# Mutating a minibinder against Immunity protein 70

The target was Immunity protein 70 from Bacillales, or possibly one domain of it.

Target sequence: MATGLMVDFYWYQLGTSDFVHSFFSTISYHLEKEGWGTKYPHLMKELYSGKLPLENIPKAIKEAKEVHEKLKLFSPSEVVWDIEDLSKQPPWGDDISSDIKDLSNYFVTSDGKDMFEVLFYALNEALEEKVDLKIETL

Starting binder: DFFQRYRRILEEIYEIMREARRLVRGNPELKEIFREYFREAMILKIAIQENGGEEYLEELRELLEEMEILLALVRAVIRRR

This is the structural model for those sequences.
């Protein structure tokens, strides 16, 4: 099972549903003190729940830029695999590339691409094509 | 050789989709047909990533051929108009 970002014609692979959940868990745990989606609702509620409406894509881009910048302040060991069970660990443990220095570049898709690069690409493409951005599992 | 063929086939599929998007922008029925082909291609991509195997790659190659035929037919219809 693989989850990805859907922009009209294109599906951009991210990873397993657990991997995608870890990305959003890490954001919420470290950056949303008052709970899931309270600071970045367009990413954490709309996109993560399956559909980011076109009218909110500019807001989501702003949220993603802030999140990307703030995650630079956290070491890879601070990743949160599942905010609902903090005892869970990434399946690869500490076995990560030496190029990964912080949480801003920690997340690498199943086909080897930087998660934030794919996210920004999909956000900007959906805006340009004037379509909603979706998350879909195949 | 396997990975080179895999990457080349996927690149060709993505190129077909790029052109198809422009050609079928105002035709939701054709757009859906290409979208379904692309969805099947992505399922095969995932199967290759998870299991490998010449059988899945051959299915992906056959799908590429079908997409090439469809794109050629769409081009011919548009040029007649």
């Amino acid at each position: 099972m693989a989850t990805g970002l859907m922009v009209d014609f294109y599906w951009y692979q991210l990873g397993t549903s657990d991997f995608v959940h870890s990305f959003f868990s890490t954001i919420s745990y470290h950056l949303e003190k008052e709970g899931w989606g309270t600071k970045y609702p367009h990413l954490m509620k709309e996109l993560y729940s399956g559909k980011l409406p076109l009218e909110n894509i500019p807001k989501a881009i702003k949220e993603a830029k802030e999140v990307h910048e703030k995650l630079k302040l956290f070491s890879p060991s601070e990743v949160v695999w599942d905010i609902e069970d903090l005892s869970k660990q990434p399946p690869w443990g500490d076995d990560i590339s030496s190029d990964i220095k912080d949480l801003s570049n920690y997340f690498v898709t199943s086909d080897g691409k930087d998660m934030f690069e794919v996210l920004f690409y999909a956000l900007n493409e959906a805006l340009e094509e004037k379509v909603d951005l979706k998350i879909e599992t195949l | 050789d396997f990975f080179q063929r895999y990457r080349r086939i996927l690149e060709e599929i993505y190129e077909i989709m790029r052109e198809a998007r422009r050609l079928v922008r105002g035709n939701p029925e054709l757009k859906e047909i290409f979208r379904e082909y692309f969805r099947e291609a992505m399922i095969l991509k995932i199967a290759i990533q998870e299991n490998g195997g010449e059988e899945y790659l051959e299915e992906l190659r056959e799908l590429l051929e079908e997409m090439e035929i469809l794109l050629a037919l769409v081009r011919a219809v548009i040029r007649r108009r």

All structures and binding outcomes here were predicted by computer, not measured.

## Round 1: A20→L/R35→N

The binder mutations A20→L/R35→N were predicted to diminish binding. On helix 1, A20 had grazed target F9; on helix 2, R35 had held target D8 through a salt bridge and a backbone hydrogen bond. Short, neutral asparagine cannot form that bridge, but the variant could not be placed reliably, leaving the cause uncertain. The starting design remained the running best.

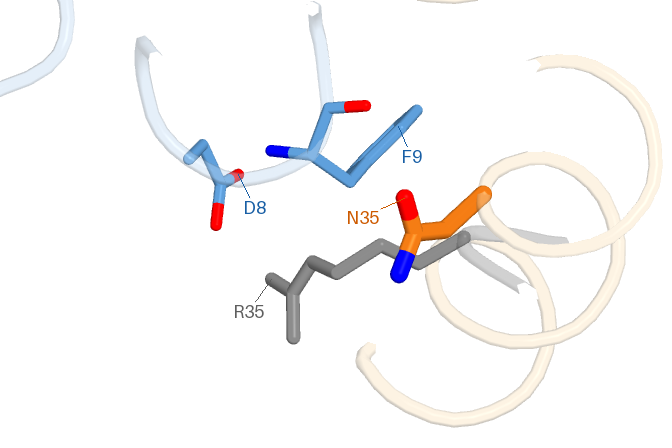
R35→N near target D8 and F9, with the old side chain gray, the new one orange and target residues blue. The close-ups each come from a single predicted structure, whose polar contacts are dashed; the discussion ignores those that don't recur across predictions.

## Round 2: K45→R/E50→Q

K45→R/E50→Q, both on helix 2, was computed to be unfavorable. Binder K45 had hydrogen-bonded to target Q13 and paired with target D111, while E50 only brushed target M1. Arginine keeps the charge, though its broader tip may have fitted poorly. No dependable pose emerged to test that idea.

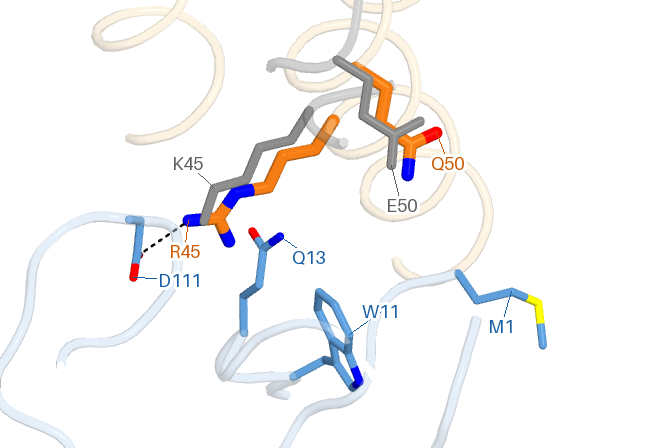
K45→R/E50→Q with target M1, W11, Q13 and D111.

## Round 3: F3→W/Y14→N/I46→V

With F3→W/Y14→N/I46→V, the modelled interface improved, and this became the running best. On helix 2, the smaller V46 still rested against target A2 and W11 but released target L138, which binder I43 picked up. On helix 1, N14 kept a faint touch on target Y10, and position 3 had no lasting contact before or after. Better-fitting hydrophobic packing was plausible, but no mutation could be credited alone.

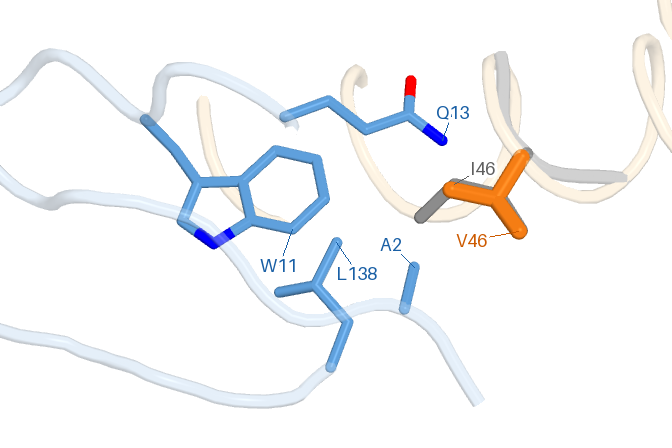
I46→V among target A2, W11, Q13 and L138.

## Round 4: R18→W/K31→Q/F38→V

The modelled interface deteriorated under R18→W/K31→Q/F38→V. Binder W18 lay against target Y10 but lacked the earlier backbone hydrogen bond. Neutral Q31 gave up the salt bridge to target D8, and V38 reached target F9 but no longer Y10 or W11. Lost charge pairing and thinner cover over the aromatic patch could both have contributed.

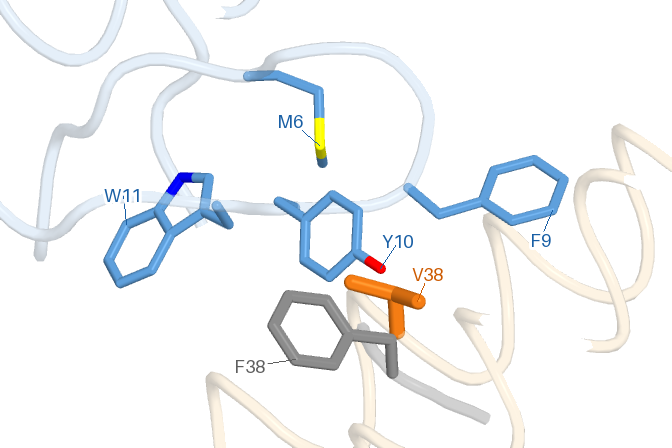
F38→V facing target M6, F9, Y10 and W11.

## Round 5: R18→K/E50→K

R18→K/E50→K was predicted to diminish binding. Binder K18 preserved the backbone hydrogen bond to target Y10, the charge-reversed K50 skimmed target M1, and binder M42 gained packing against target L138. These contacts did not explain the decline.

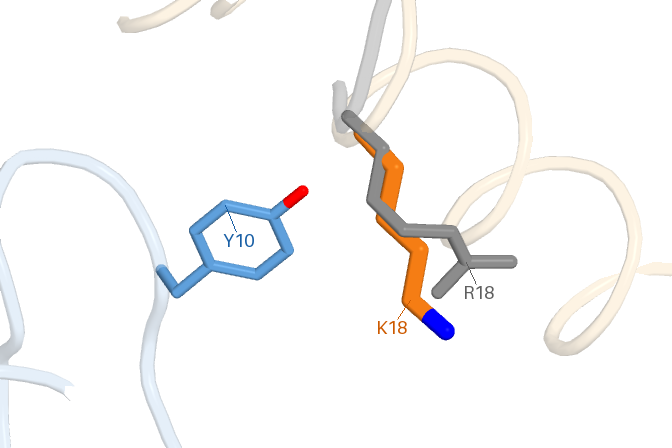
R18→K beside target Y10.

## Round 6: M17→S/Q49→S

The pair M17→S/Q49→S was computed to be unfavorable. On helix 1, M17 had nestled against target F9 and Y10, which polar serine scarcely reached. S49 kept the hydrogen bond to target Q13 and added contact with target D111. Elsewhere, binder R21 lost its salt bridge to target E125, and F38 and I43 lost packing, suggesting a wider loosening.

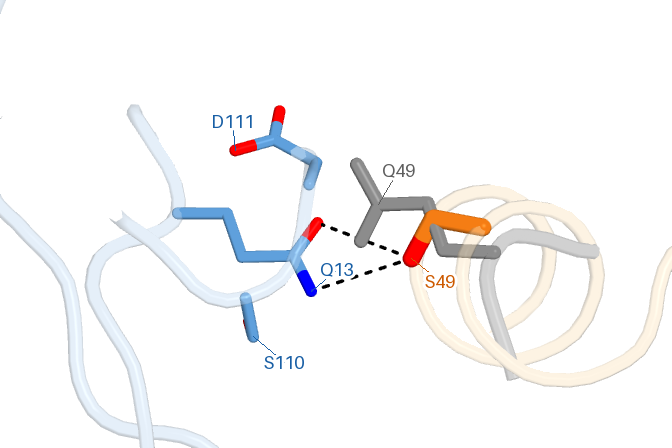
Q49→S near target Q13, S110 and D111, with the old binder overlaid on the new pose.

## Round 7: R18→F/V24→A

R18→F/V24→A, both on helix 1, was predicted to boost binding and joined the running best. Position 18 exchanged its backbone hydrogen bond to target Y10 for light contact with target Y121 and E125. A24 eased away from target F9 while binder A20 settled against it. Binder K31 gained packing with target D8, although R21 lost its bridge to target E129. The helix may have seated better, through either mutation or both.

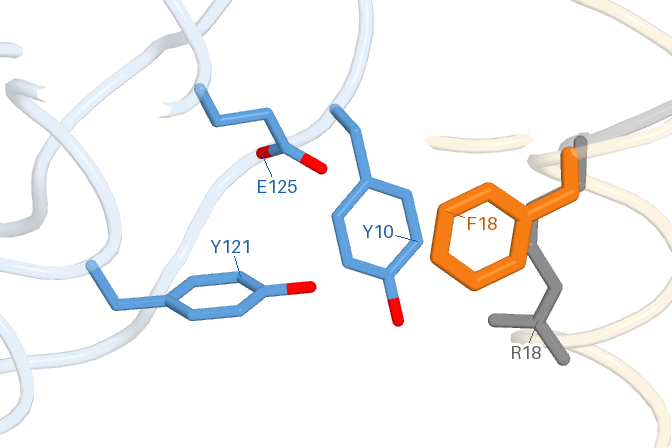
R18→F with target Y10, Y121 and E125.

## Round 8: F38→Y/E58→R

After F38→Y/E58→R, the modelled interface deteriorated. Binder Y38 added packing against target W11 and a hydrogen bond to its backbone, while position 58 on helix 3 stayed out of contact. Target E129 switched its salt bridge from binder R25 to R21. A new hydrogen bond need not pay off, since burying a hydroxyl also strips away its water.

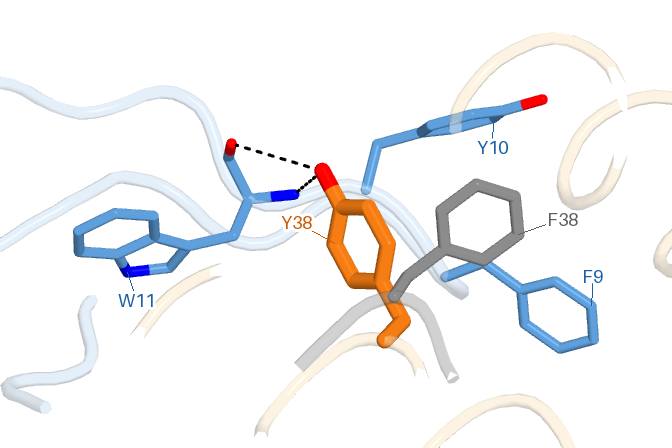
F38→Y against target F9, Y10 and W11.

## Round 9: D1→S/E66→K

D1→S/E66→K was computed to be favorable and was carried forward in the running best. Neither the binder's N-terminal residue nor position 66 on helix 3 engaged the target steadily, before or after, so contacts offered no explanation. Both mutations made the binder more positive, which might suit this acidic target.

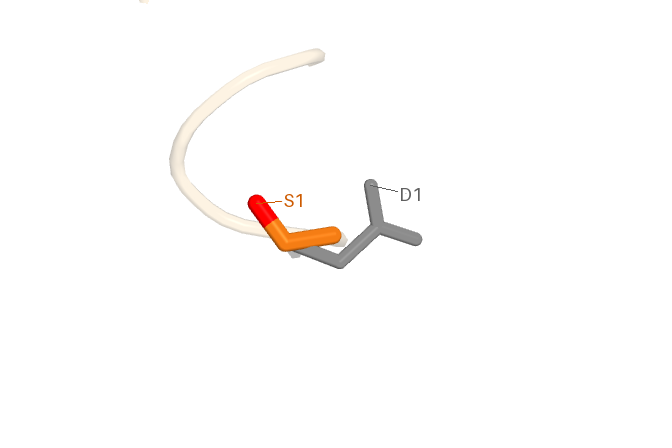
D1→S, with no target residue near enough to draw.

## Round 10: N14→F/R21→H

N14→F/R21→H was predicted to diminish binding sharply. On helix 1, R21 had hydrogen-bonded to the backbone of target V7, lain along target F9, E125 and E129, and formed a salt bridge with E125. Histidine managed only F9 packing and a hydrogen bond to E129, while binder F14 found no stable partner. Arginine's reach and charge were probably missed.

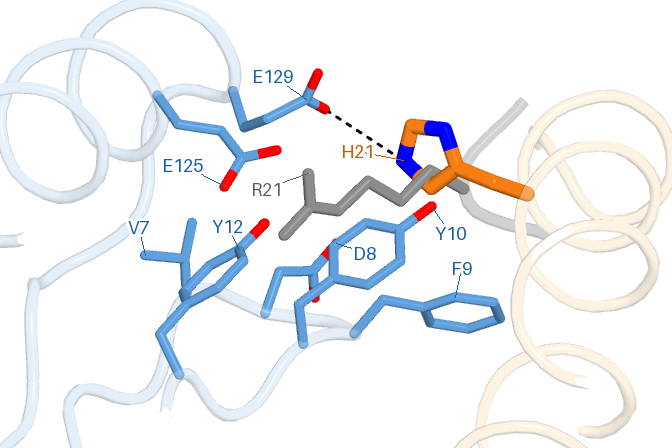
R21→H amid target V7, F9, E125 and E129.

## Round 11: R25→K/K45→Q

R25→K/K45→Q was computed to be strongly unfavorable. R25, in the loop after helix 1, had paired with target E129, and binder K45 with target D111. Lysine shortens the reach at 25 and glutamine removes the charge at 45, so both links may have suffered, though the variant's placement was too uncertain to tell.

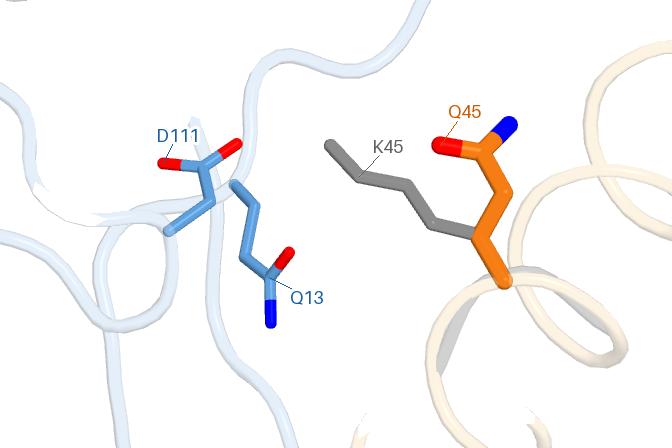
K45→Q near target Q13 and D111, with the variant overlaid on the earlier pose.

## Round 12: R21→M/R22→K

The modelled interface deteriorated markedly with R21→M/R22→K. Binder M21 lay against target V7, F9 and E129 but made none of arginine's polar bonds. Its neighbor at 22, previously unengaged, formed salt bridges with target E128 and E129. These apparently could not offset the missing bonds and the reduced packing of binder F38, M42 and V46.

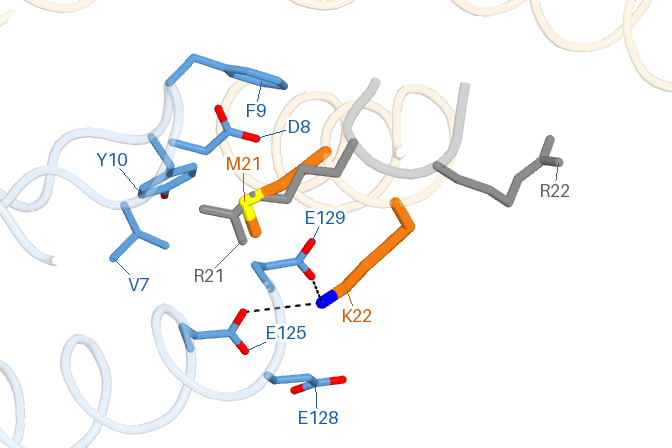
R21→M/R22→K with target V7, F9, E125, E128 and E129.

## Round 13: R21→M/R22→K/F38→Y

R21→M/R22→K/F38→Y was predicted to diminish binding. The binder shifted, leaving M21 touching only target F9, K22 unengaged and R25 parted from target E129. Y38 covered target F9 and Y10 as phenylalanine had. Adding tyrosine softened the previous round's loss, perhaps because the new pose let binder R35 pair with target D8.

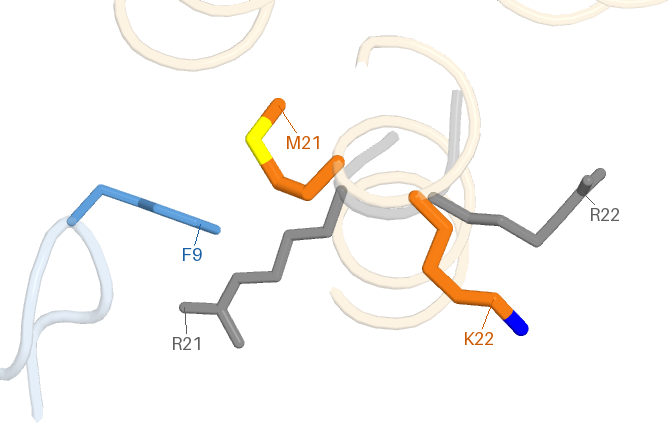
R21→M/R22→K near target F9, with the old binder overlaid on the new pose.

## Round 14: F38→Y/R80→S

F38→Y/R80→S was computed to be highly unfavorable. As in round 8, binder Y38 hydrogen-bonded to the backbone of target W11 while R25 lost target E129. Binder A20 also lost its packing against target F9. Position 80, near the C-terminus, made no steady contact, though removing its positive charge may have weakened long-range attraction.

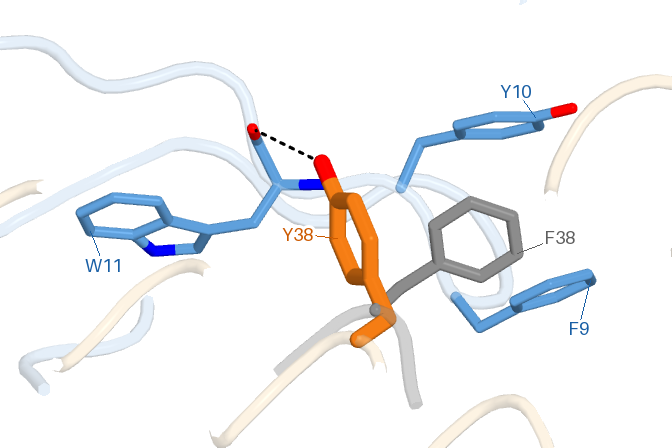
F38→Y beside target F9, Y10 and W11.

## Round 15: A20→G/R21→M/R22→K

Under A20→G/R21→M/R22→K, the modelled interface deteriorated severely. Glycine removed the methyl group that had met target F9, and may also have destabilized helix 1. Binder M21 retained only target F9, and K22 had no partner. The losses extended to binder F34 and R25, which let go of target F9 and E129, respectively.

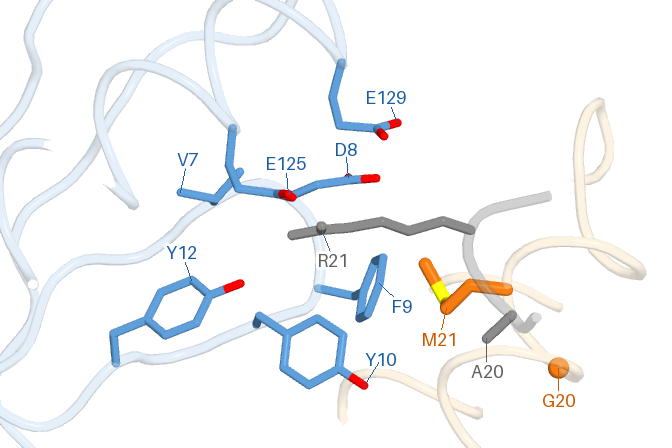
A20→G/R21→M around target V7, F9, E125 and E129.

## Round 16: F18→K/F38→Y

F18→K/F38→Y was predicted to diminish binding greatly. Binder K18 brushed target Y10 instead of Y121 and E125, and Y38 again bonded to the backbone of target W11. Binder A20 lost its packing with target F9, and R25 its bridge to target E129. The resemblance to round 14 suggested that accommodating tyrosine disturbed helix 1.

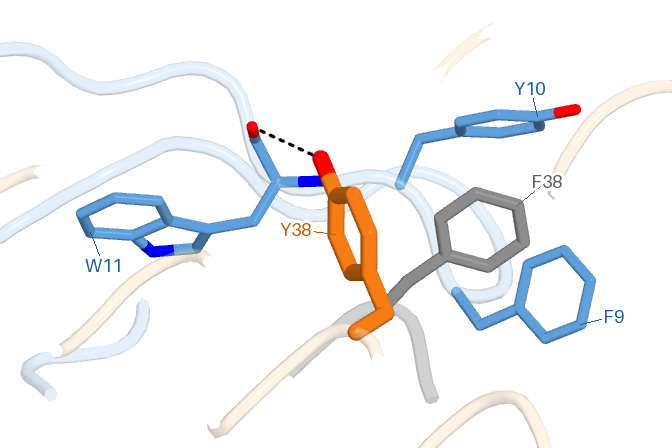
F38→Y alongside target F9, Y10 and W11.

## Round 17: A24→N/R25→F/K31→N

A24→N/R25→F/K31→N was computed to be very unfavorable, and no trustworthy pose was found. The mutations removed the binder charges that had paired with target E129 and D8, and replaced an alanine beside target F9 with a larger polar residue. Any of these could have mattered.

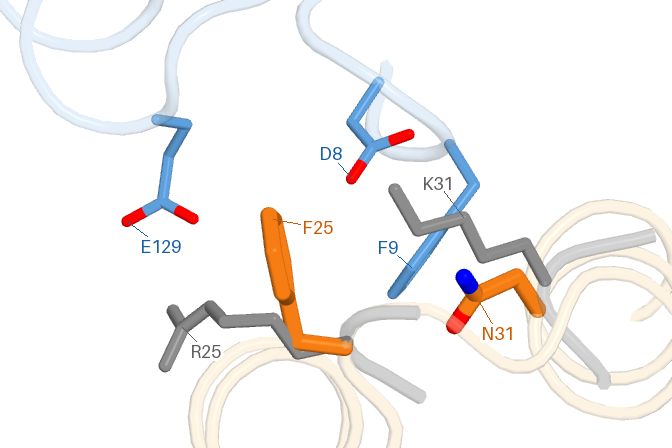
R25→F/K31→N near target D8, F9 and E129, with the variant overlaid on the earlier pose.

## Round 18: R21→M/F38→Y

With R21→M/F38→Y, the modelled interface deteriorated. The binder moved, with M21 keeping only target F9, Y38 staying over target F9 and Y10, and R25 losing target E129. This echoed round 13, implying that R22→K had mattered little there.

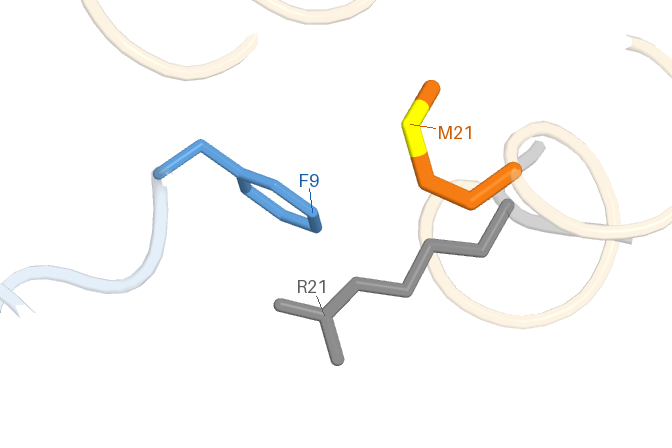
R21→M beside target F9, with the old binder overlaid on the new pose.

## Round 19: M17→A/A76→E

M17→A/A76→E left predicted binding essentially unchanged and was not adopted. Binder A17 still met target Y10, and position 76 on helix 3 remained outside the interface. Binder Q49 gained a hydrogen bond to target D111, while M42 lost target Y10. A small nonpolar side chain seemed sufficient at 17.

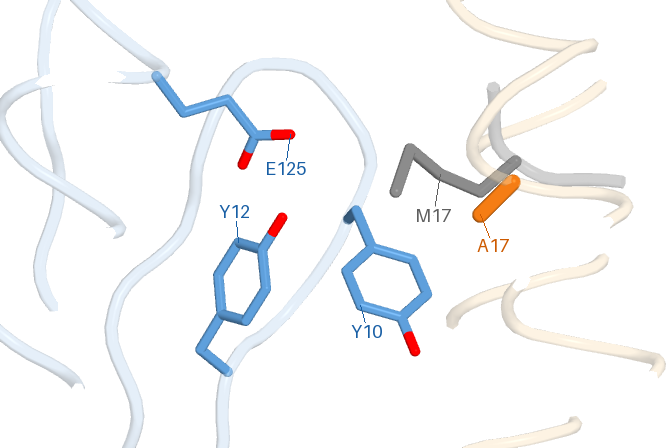
M17→A near target Y10, Y12 and E125.

## The final design

The best design came from round 9 and carried D1→S/F3→W/Y14→N/R18→F/V24→A/I46→V/E66→K. Together, these mutations were predicted to boost binding greatly over the start, with a confidently modelled interface.

Final binder: SFWQRYRRILEEINEIMFEARRLARGNPELKEIFREYFREAMILKVAIQENGGEEYLEELRELLEKMEILLALVRAVIRRR

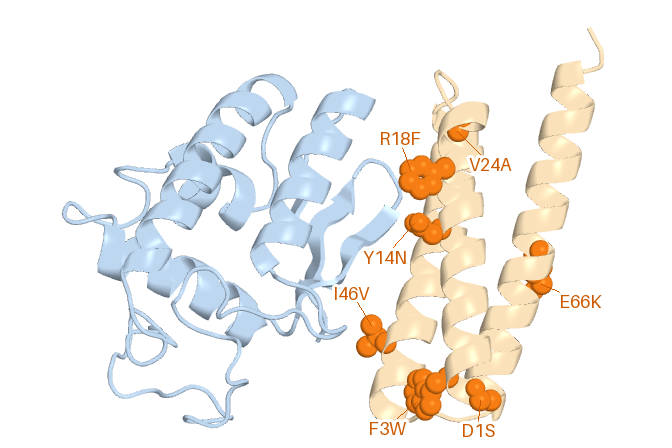
The final complex, with the target pale blue, the binder pale orange and side chains that differ from the start as orange spheres.

## What this target wants from a binder

The predictions favored nonpolar cover over the target's aromatic strand: binder A20, F34 and F38 against target F9, binder M17, F38 and M42 against target Y10, and binder M42 and V46 against target W11. Bigger was not always better, since favorable combinations included valine at 46 and alanine at 24, the latter alongside phenylalanine at 18.

Around that core, they favored long, positive side chains facing target acids: binder R21 with E125, R25 with E129, K31 with D8, R35 with E136 and K45 with D111. Binder R21 and R35 also bonded to the target backbone, while K45 and Q49 supplied hydrogen bonds to target Q13. Extra positive charge away from the interface may have helped.

Because mutations came in groups, the cautions for single positions are inferences. The predictions disfavored every variant that replaced binder R21, R25, K31, R35 or K45, as well as those with glycine at 20 or lysine at 18. At 38, they favored keeping phenylalanine: no variant with valine or tyrosine matched the running best, even when tyrosine added a hydrogen bond.